Minibinder design against a Halomonas MmcQ/YjbR family protein

The target is an MmcQ/YjbR family DNA-binding protein from Halomonas. Its site spans several strands and their neighbouring loops and helices, mixing hydrophobic, polar and charged side chains.

Target sequence: MTDTDFRMLAMGLPGAVEHAHMNHPDFRVSGKIFASLGYPDDAWGTVMLTPEEQQHFIAENPEGFQPAPGEWGEQGCTSVHLASVDHHQVRAALIAAWRDKAPRRMTEHFQE

Starting binder sequence: GSSRLRILKTVTRTFKAKKPGPKISKGEFEYMLWFAFMLPQDNEEILEEAVEELVNEYGNYIVTLSYNLVYDEDEDELFVEIYDVEVEPDPELQ

Folding the sequences together gives this model.
Amino acid sequence: MTDTDFRMLAMGLPGAVEHAHMNHPDFRVSGKIFASLGYPDDAWGTVMLTPEEQQHFIAENPEGFQPAPGEWGEQGCTSVHLASVDHHQVRAALIAAWRDKAPRRMTEHFQE
Amino acid sequence: GSSRLRILKTVTRTFKAKKPGPKISKGEFEYMLWFAFMLPQDNEEILEEAVEELVNEYGNYIVTLSYNLVYDEDEDELFVEIYDVEVEPDPELQ
């Protein structure tokens, strides 16, 4: 998938807004970052997962999902290789990341 | 809809190394810096220490970090909202 596809999936989630820092997009819900694009380059996205969620996505697709370096990866920060994932995998990862950051009143009405 | 978010303070801080470090590209430095912003951010001192350590290790870049410390009344939690990061080569160390 492309970075544009990733952006569209992230922005499709309730309350998602696009910001940027260091000239690369990040995606936020209620001020908290749940995903980003462009690190280390345009072939990659990042999703903020729990370690348990991270292990699930890596187990399903180790070419598409890998821990971020060092302690960040140990905390669940997960790099997404956009050429090695499909839309369903990325949508599921983005929903998980969004649920972890979004307020309960927003998540309790979300379907899918 | 946004929760009941209250900005407790707004901080802009510039980090500059005292000594030069190993030369890495701006992209490599930004890659390492990026993950500092993805940490669970309920403590601004941890964020600033992480940025300071990177800047001191790779002393070729100046980082200007801007963030809010935010209280979410509905979730009863604090978090750090980073809203701007500038990375520039240190002209004294080029």

The 94-residue binder meets the site mainly through helix 1 and strand 3. All structures and binding outcomes here are computed, and none comes from an assay. Each round mutates the best design so far, and mutations carry forward only where stated.

1. The binder bearing E81Q is predicted to engage the target about as tightly as the starting design does. Glu81, on binder strand 3, rests against target Gly31, whereas glutamine only grazes Gly31 and Arg28. The negative charge seems to contribute little.

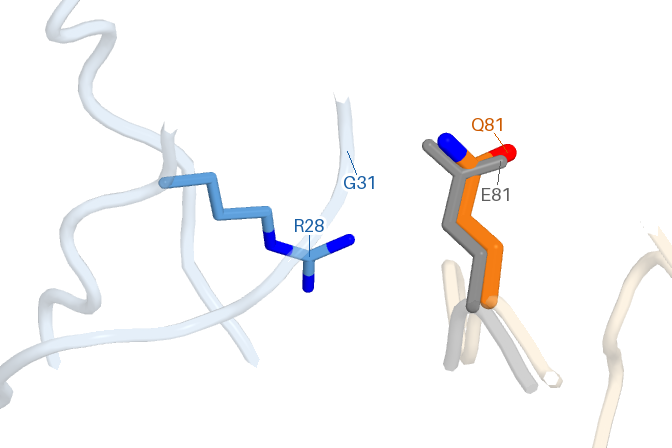
E81Q near target Arg28 and Gly31, with the old side chain gray, the new one orange and target residues blue. Each close-up shows one of several predicted models, with close polar atoms joined by dashes; the text follows the consensus of the predictions, so the two can differ.

2. F79N seems binding-neutral in the model. Phe79, also on binder strand 3, lies against target Gly31 and Lys32, and asparagine keeps only the Lys32 contact. An aromatic ring appears dispensable here.

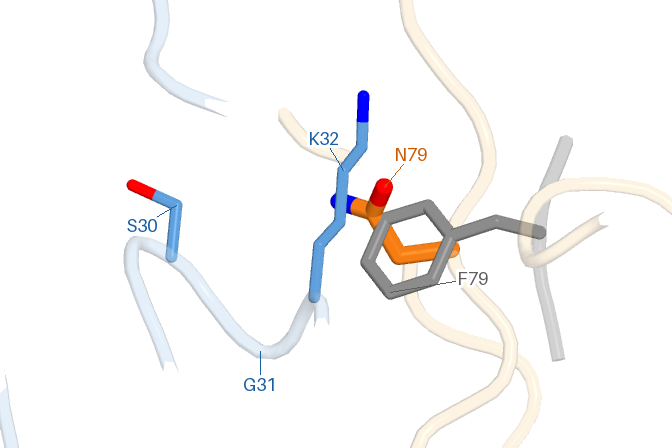
F79N with target Ser30, Gly31 and Lys32.

3. The predicted affinity with I82D trails that of the best design so far. Ile82, on binder strand 3, hydrogen-bonds through its backbone to target Arg28, and the variant has no reliable pose. Aspartate is a poor strand former and may unsettle that backbone.

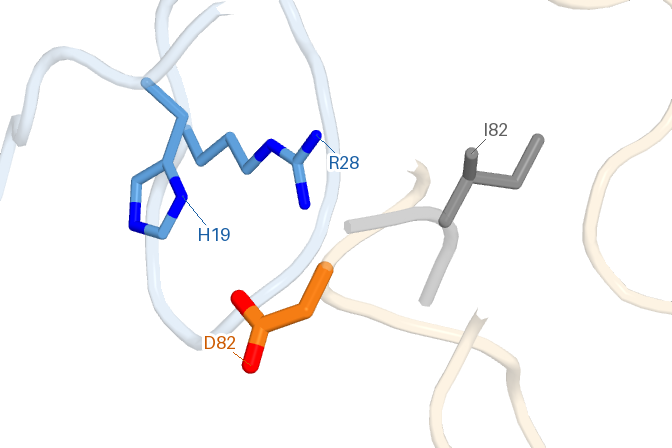
I82D laid onto the earlier pose, with target His19 and Arg28.

4. Computed affinity following F79D decreases. The variant cannot be placed with confidence, so the fate of the contacts with target Gly31 and Lys32 is unknown. Since the similarly sized asparagine is tolerated, the charge is a likelier cause than the missing ring.

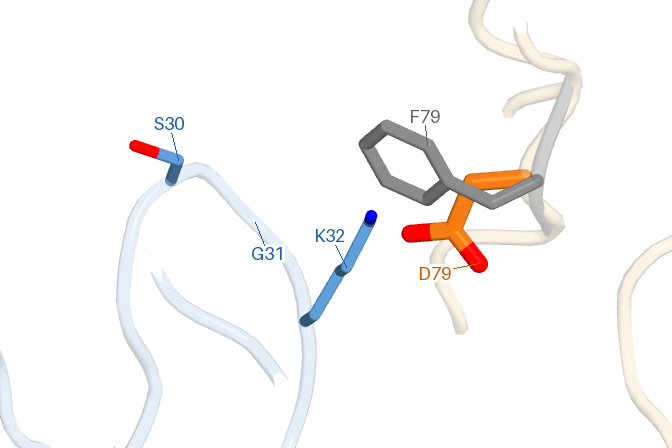
F79D laid onto the earlier pose, with target Ser30, Gly31 and Lys32.

5. The binder bearing E30V is expected to bind about as tightly as the best design so far. Glu30, on binder helix 1, touches target Met22 and Tyr39. Valine retains only Met22, suggesting that the contact with Tyr39 adds little.

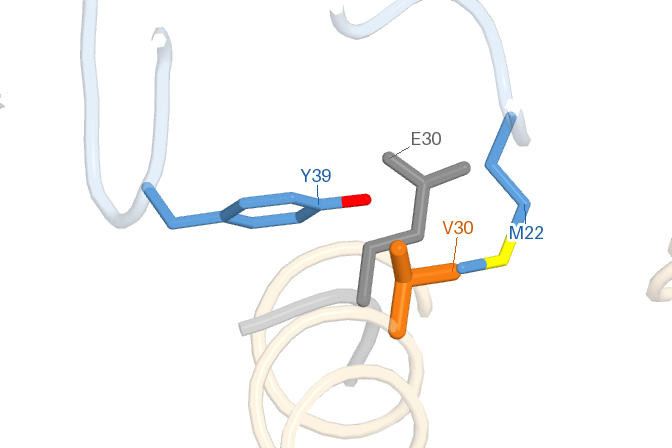
E30V with target Met22 and Tyr39.

6. F35Y+F37L seems to leave predicted binding unchanged. On binder helix 1, Tyr35 keeps the ring's contacts with target Ala68, Pro69, Trp72 and Cys77 and adds a hydrogen bond to Ser79. Binder Leu37 holds target His21 but loses Met22. Gains and losses may cancel.

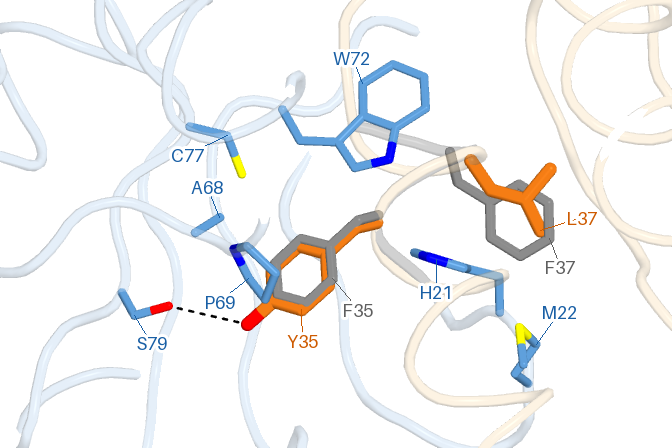
F35Y+F37L with target His21, Met22, Pro69, Trp72 and Ser79.

7. The modelled affinity with W34K roughly equals that of the best design so far. Trp34, on binder helix 1, contacts target His21, Met22, His24 and Tyr39 and hydrogen-bonds to Ser36. Lysine keeps Met22 and His24, bonds to the His24 backbone and forms a salt bridge with target Asp26, perhaps offsetting the lost packing.

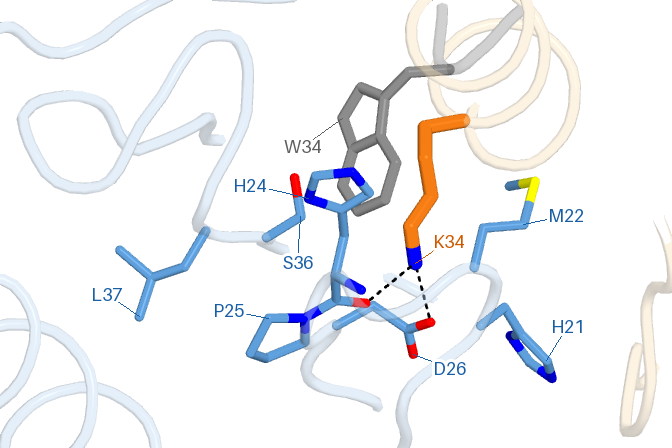
W34K with target His21, Met22, His24, Asp26 and Ser36.

8. Predicted affinity following G1Y+R4A is maintained. In the binder's N-terminal loop, position 1 trades a faint touch on target Ser30 for packing against Arg105, which the previously unengaged position 4 now brushes. These contacts seem peripheral.

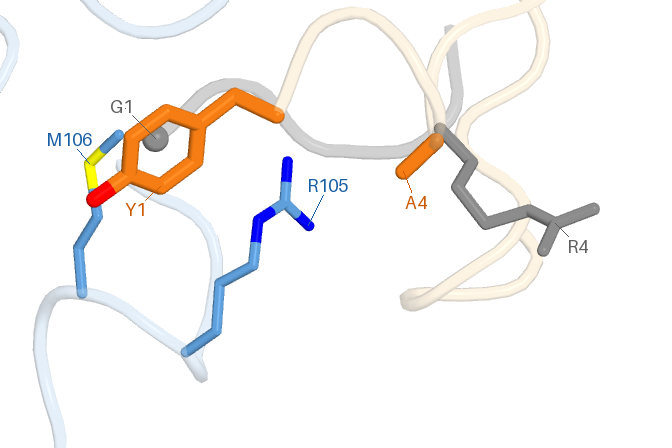
G1Y+R4A with target Arg105 and Met106.

9. The binder bearing M32H+I82E is predicted to bind less tightly than the best design so far. Beforehand, binder Met32 on helix 1 grazes target Trp72, and binder Ile82 bonds to target Arg28. The variant's pose is uncertain. The result echoes I82D, but neither mutation can be blamed alone.

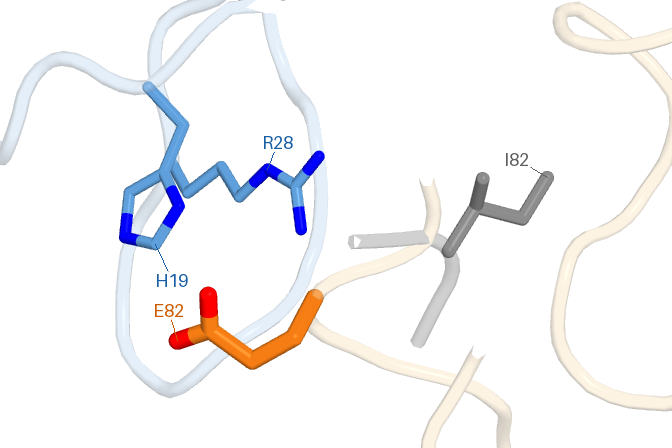
I82E laid onto the earlier pose, with target His19 and Arg28.

10. W34Q seems to help predicted binding greatly, and it is carried forward. Glutamine gives up the ring's contacts with target His21, Met22 and His24, stays against Tyr39, and hydrogen-bonds to Thr46 as well as Ser36. Binder Met38 also reaches target Ala35. A slim, neutral amide may suit this partly polar spot better than a bulky ring or charged lysine.

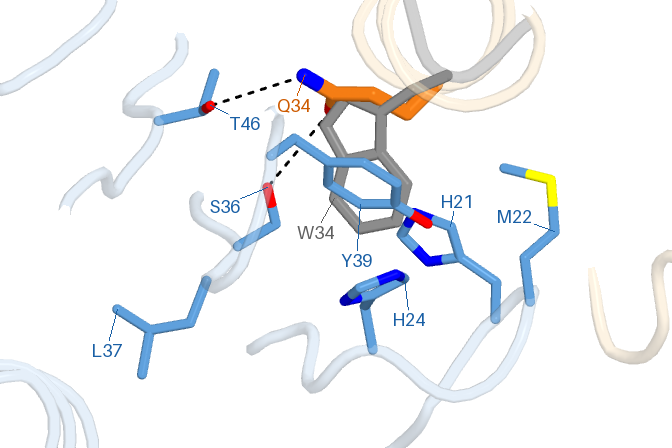
W34Q with target His21, Met22, Ser36, Tyr39 and Thr46.

11. The computed affinity with P40Y far exceeds that of the best design so far, and the mutation is kept. Binder Pro40, at the end of helix 1, has no lasting target contact. Tyrosine lies against target Trp72 and hydrogen-bonds to Gln75, while binder Asp42 gains a salt bridge with target Lys32. Removing proline may also relax the helix.

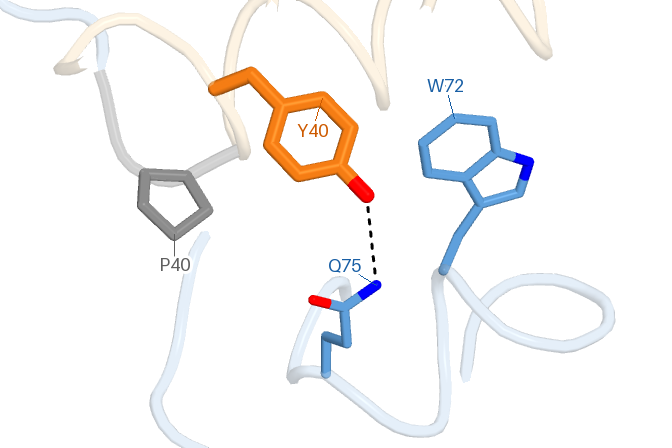
P40Y with target Trp72 and Gln75.

12. Predicted affinity following Q41E+E81G decreases. Binder loop position 41 keeps its contact with target Lys32 and its bond to the Ile33 backbone, but exchanges packing on Ile33 for a Lys101 salt bridge. Binder Gly81 loses marginal contacts and may loosen strand 3. Binder Gln34 also loses its bonds to target Ser36 and Thr46. The two mutations' effects cannot be separated.

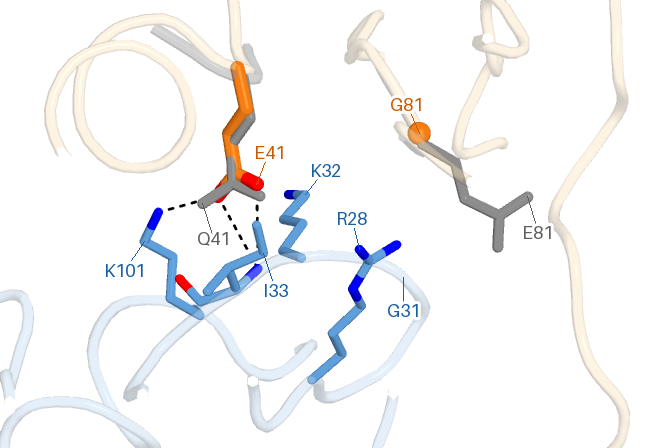
Q41E+E81G with target Arg28, Gly31, Lys32, Ile33 and Lys101.

13. The binder bearing Y31Q is modelled to bind about as tightly as the best design so far. Tyr31, on binder helix 1, contacts target Tyr39, Pro40 and Pro69 and bonds to Ser79. Glutamine keeps only Tyr39, adding a bond to its backbone. Binder Gln34 switches from target Ser36 and Thr46 to His21, so its partners appear exchangeable.

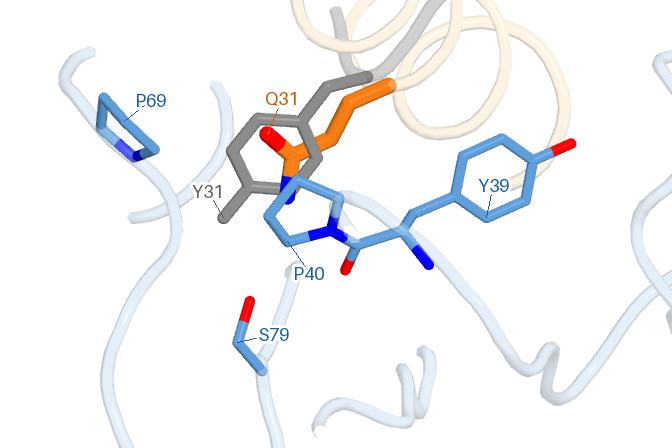
Y31Q with target Tyr39, Pro40, Pro69 and Ser79.

14. Q34Y seems to hurt predicted binding. Tyrosine replaces the hydrogen bonds to target Ser36 and Thr46 with one to Asp26. It also settles against target His21 and Met22, both of which binder Phe37 loses. As with tryptophan, a large ring may crowd this spot.

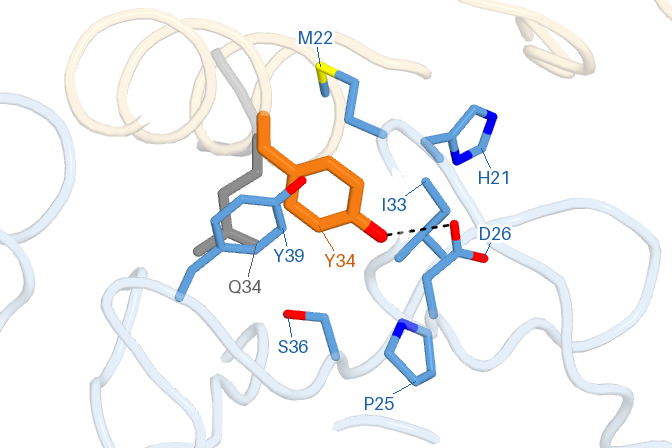
Q34Y with target His21, Met22, Asp26, Ser36 and Tyr39.

15. The expected affinity with E77K about equals that of the best design so far. Glu77, on binder strand 3, forms a salt bridge with target Lys32, while lysine finds no stable partner. That bridge appears to be worth little.

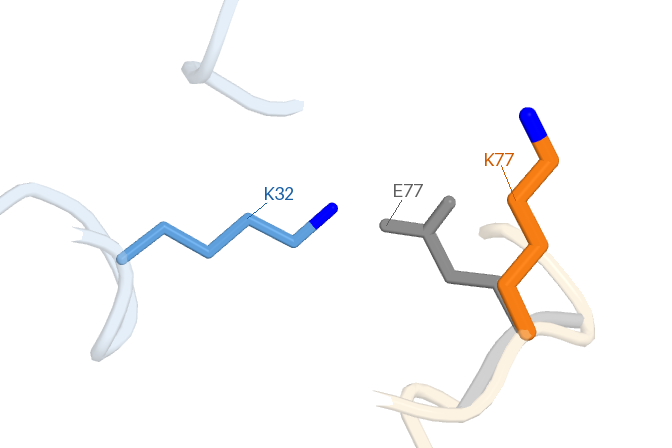
E77K with target Lys32.

16. Computed affinity following E30R decreases. Both side chains touch target Met22, so the local contacts do not explain the drop. Since valine is tolerated, arginine's length or positive charge may shift helix 1: binder Gln34 loses its bonds to target Ser36 and Thr46, and binder Met38 leaves Ser36.

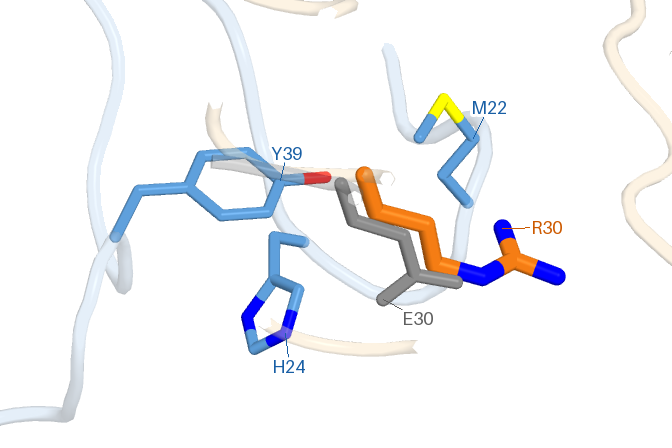
E30R with target Met22, His24 and Tyr39.

17. The binder bearing Y31Q+L39V is predicted to bind more tightly than the best design so far, and both mutations are kept. Binder Gln31 again gives up target Pro69 and Ser79 and bonds to the Tyr39 backbone. Val39, on binder helix 1, meets target Met48, Trp72 and Gln75, as leucine does. Because Y31Q alone is neutral, the gain points to L39V, by itself or in combination. The smaller side chain may let the helix seat better.

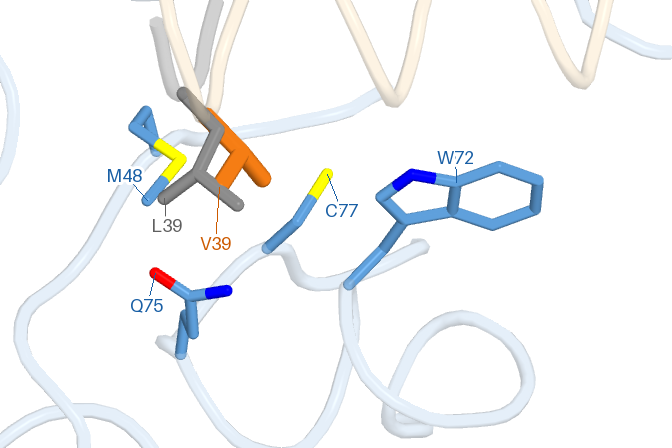
L39V with target Met48, Trp72, Gln75 and Cys77.

18. L5N seems neutral for computed binding. Leu5, on binder strand 1, leans on target Ser30, and asparagine hydrogen-bonds to that residue's backbone instead. Either kind of contact appears to serve.

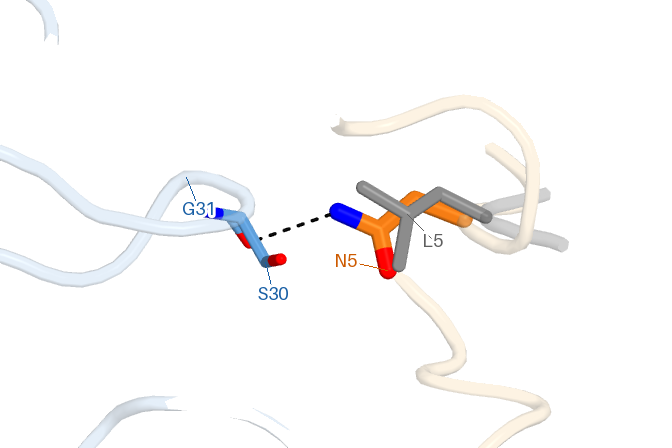
L5N with target Ser30 and Gly31.

19. The predicted affinity with M38D falls far below that of the best design so far. Met38, on binder helix 1, nestles among target Ile33, Ala35, Thr46, Val47 and Met48, of which aspartate reaches only Met48. A short, charged group probably underfills this largely hydrophobic pocket and is costly to strip of water.

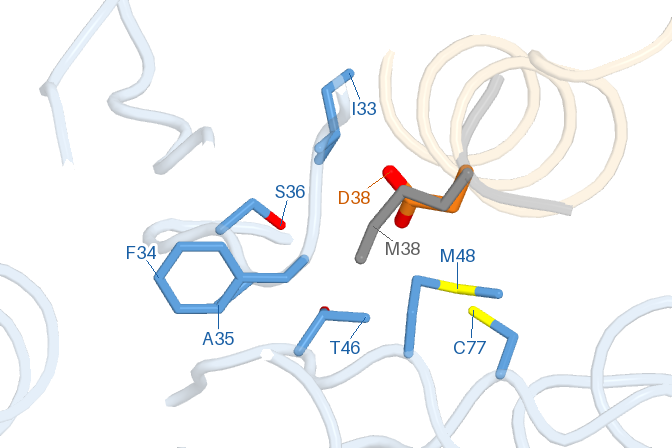
M38D with target Ile33, Ala35, Thr46 and Met48.

The best design overall comes from round 17 and carries Y31Q+W34Q+L39V+P40Y. It is predicted to bind far better than the start, and its interface is modelled with confidence.

Final binder sequence: GSSRLRILKTVTRTFKAKKPGPKISKGEFEQMLQFAFMVYQDNEEILEEAVEELVNEYGNYIVTLSYNLVYDEDEDELFVEIYDVEVEPDPELQ

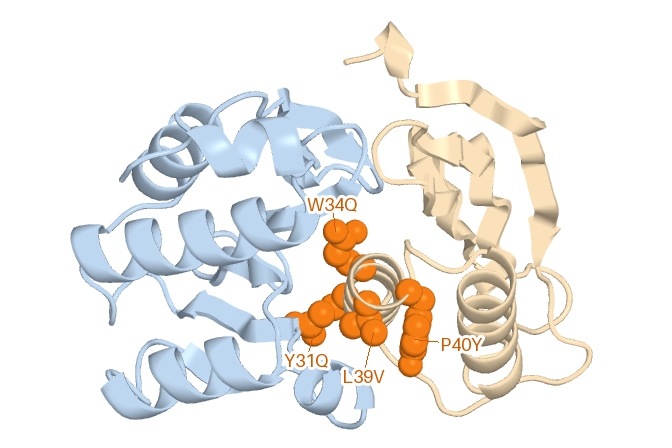
The final complex, with the target pale blue, the binder pale orange and side chains that differ from the start as orange spheres.

The predictions favor an interface carried by binder helix 1. They support methionine at 38 in the pocket around target Ile33 and Met48, glutamine at 34 for hydrogen bonding, and tyrosine at 40 reaching toward target Gln75. A compact valine at 39, paired with glutamine at 31, adds more. Binder Phe35 and Phe37 supply packing around target Trp72 and His21, though tyrosine and leucine together serve about as well.

On binder strand 3, the predictions favor keeping Ile82, whose backbone bonds to target Arg28, while positions 5, 77 and 81 of the binder tolerate some change. They argue against aspartate at binder position 38 above all, and also against acidic residues at 79 or 82, large aromatic rings at 34 and arginine at 30.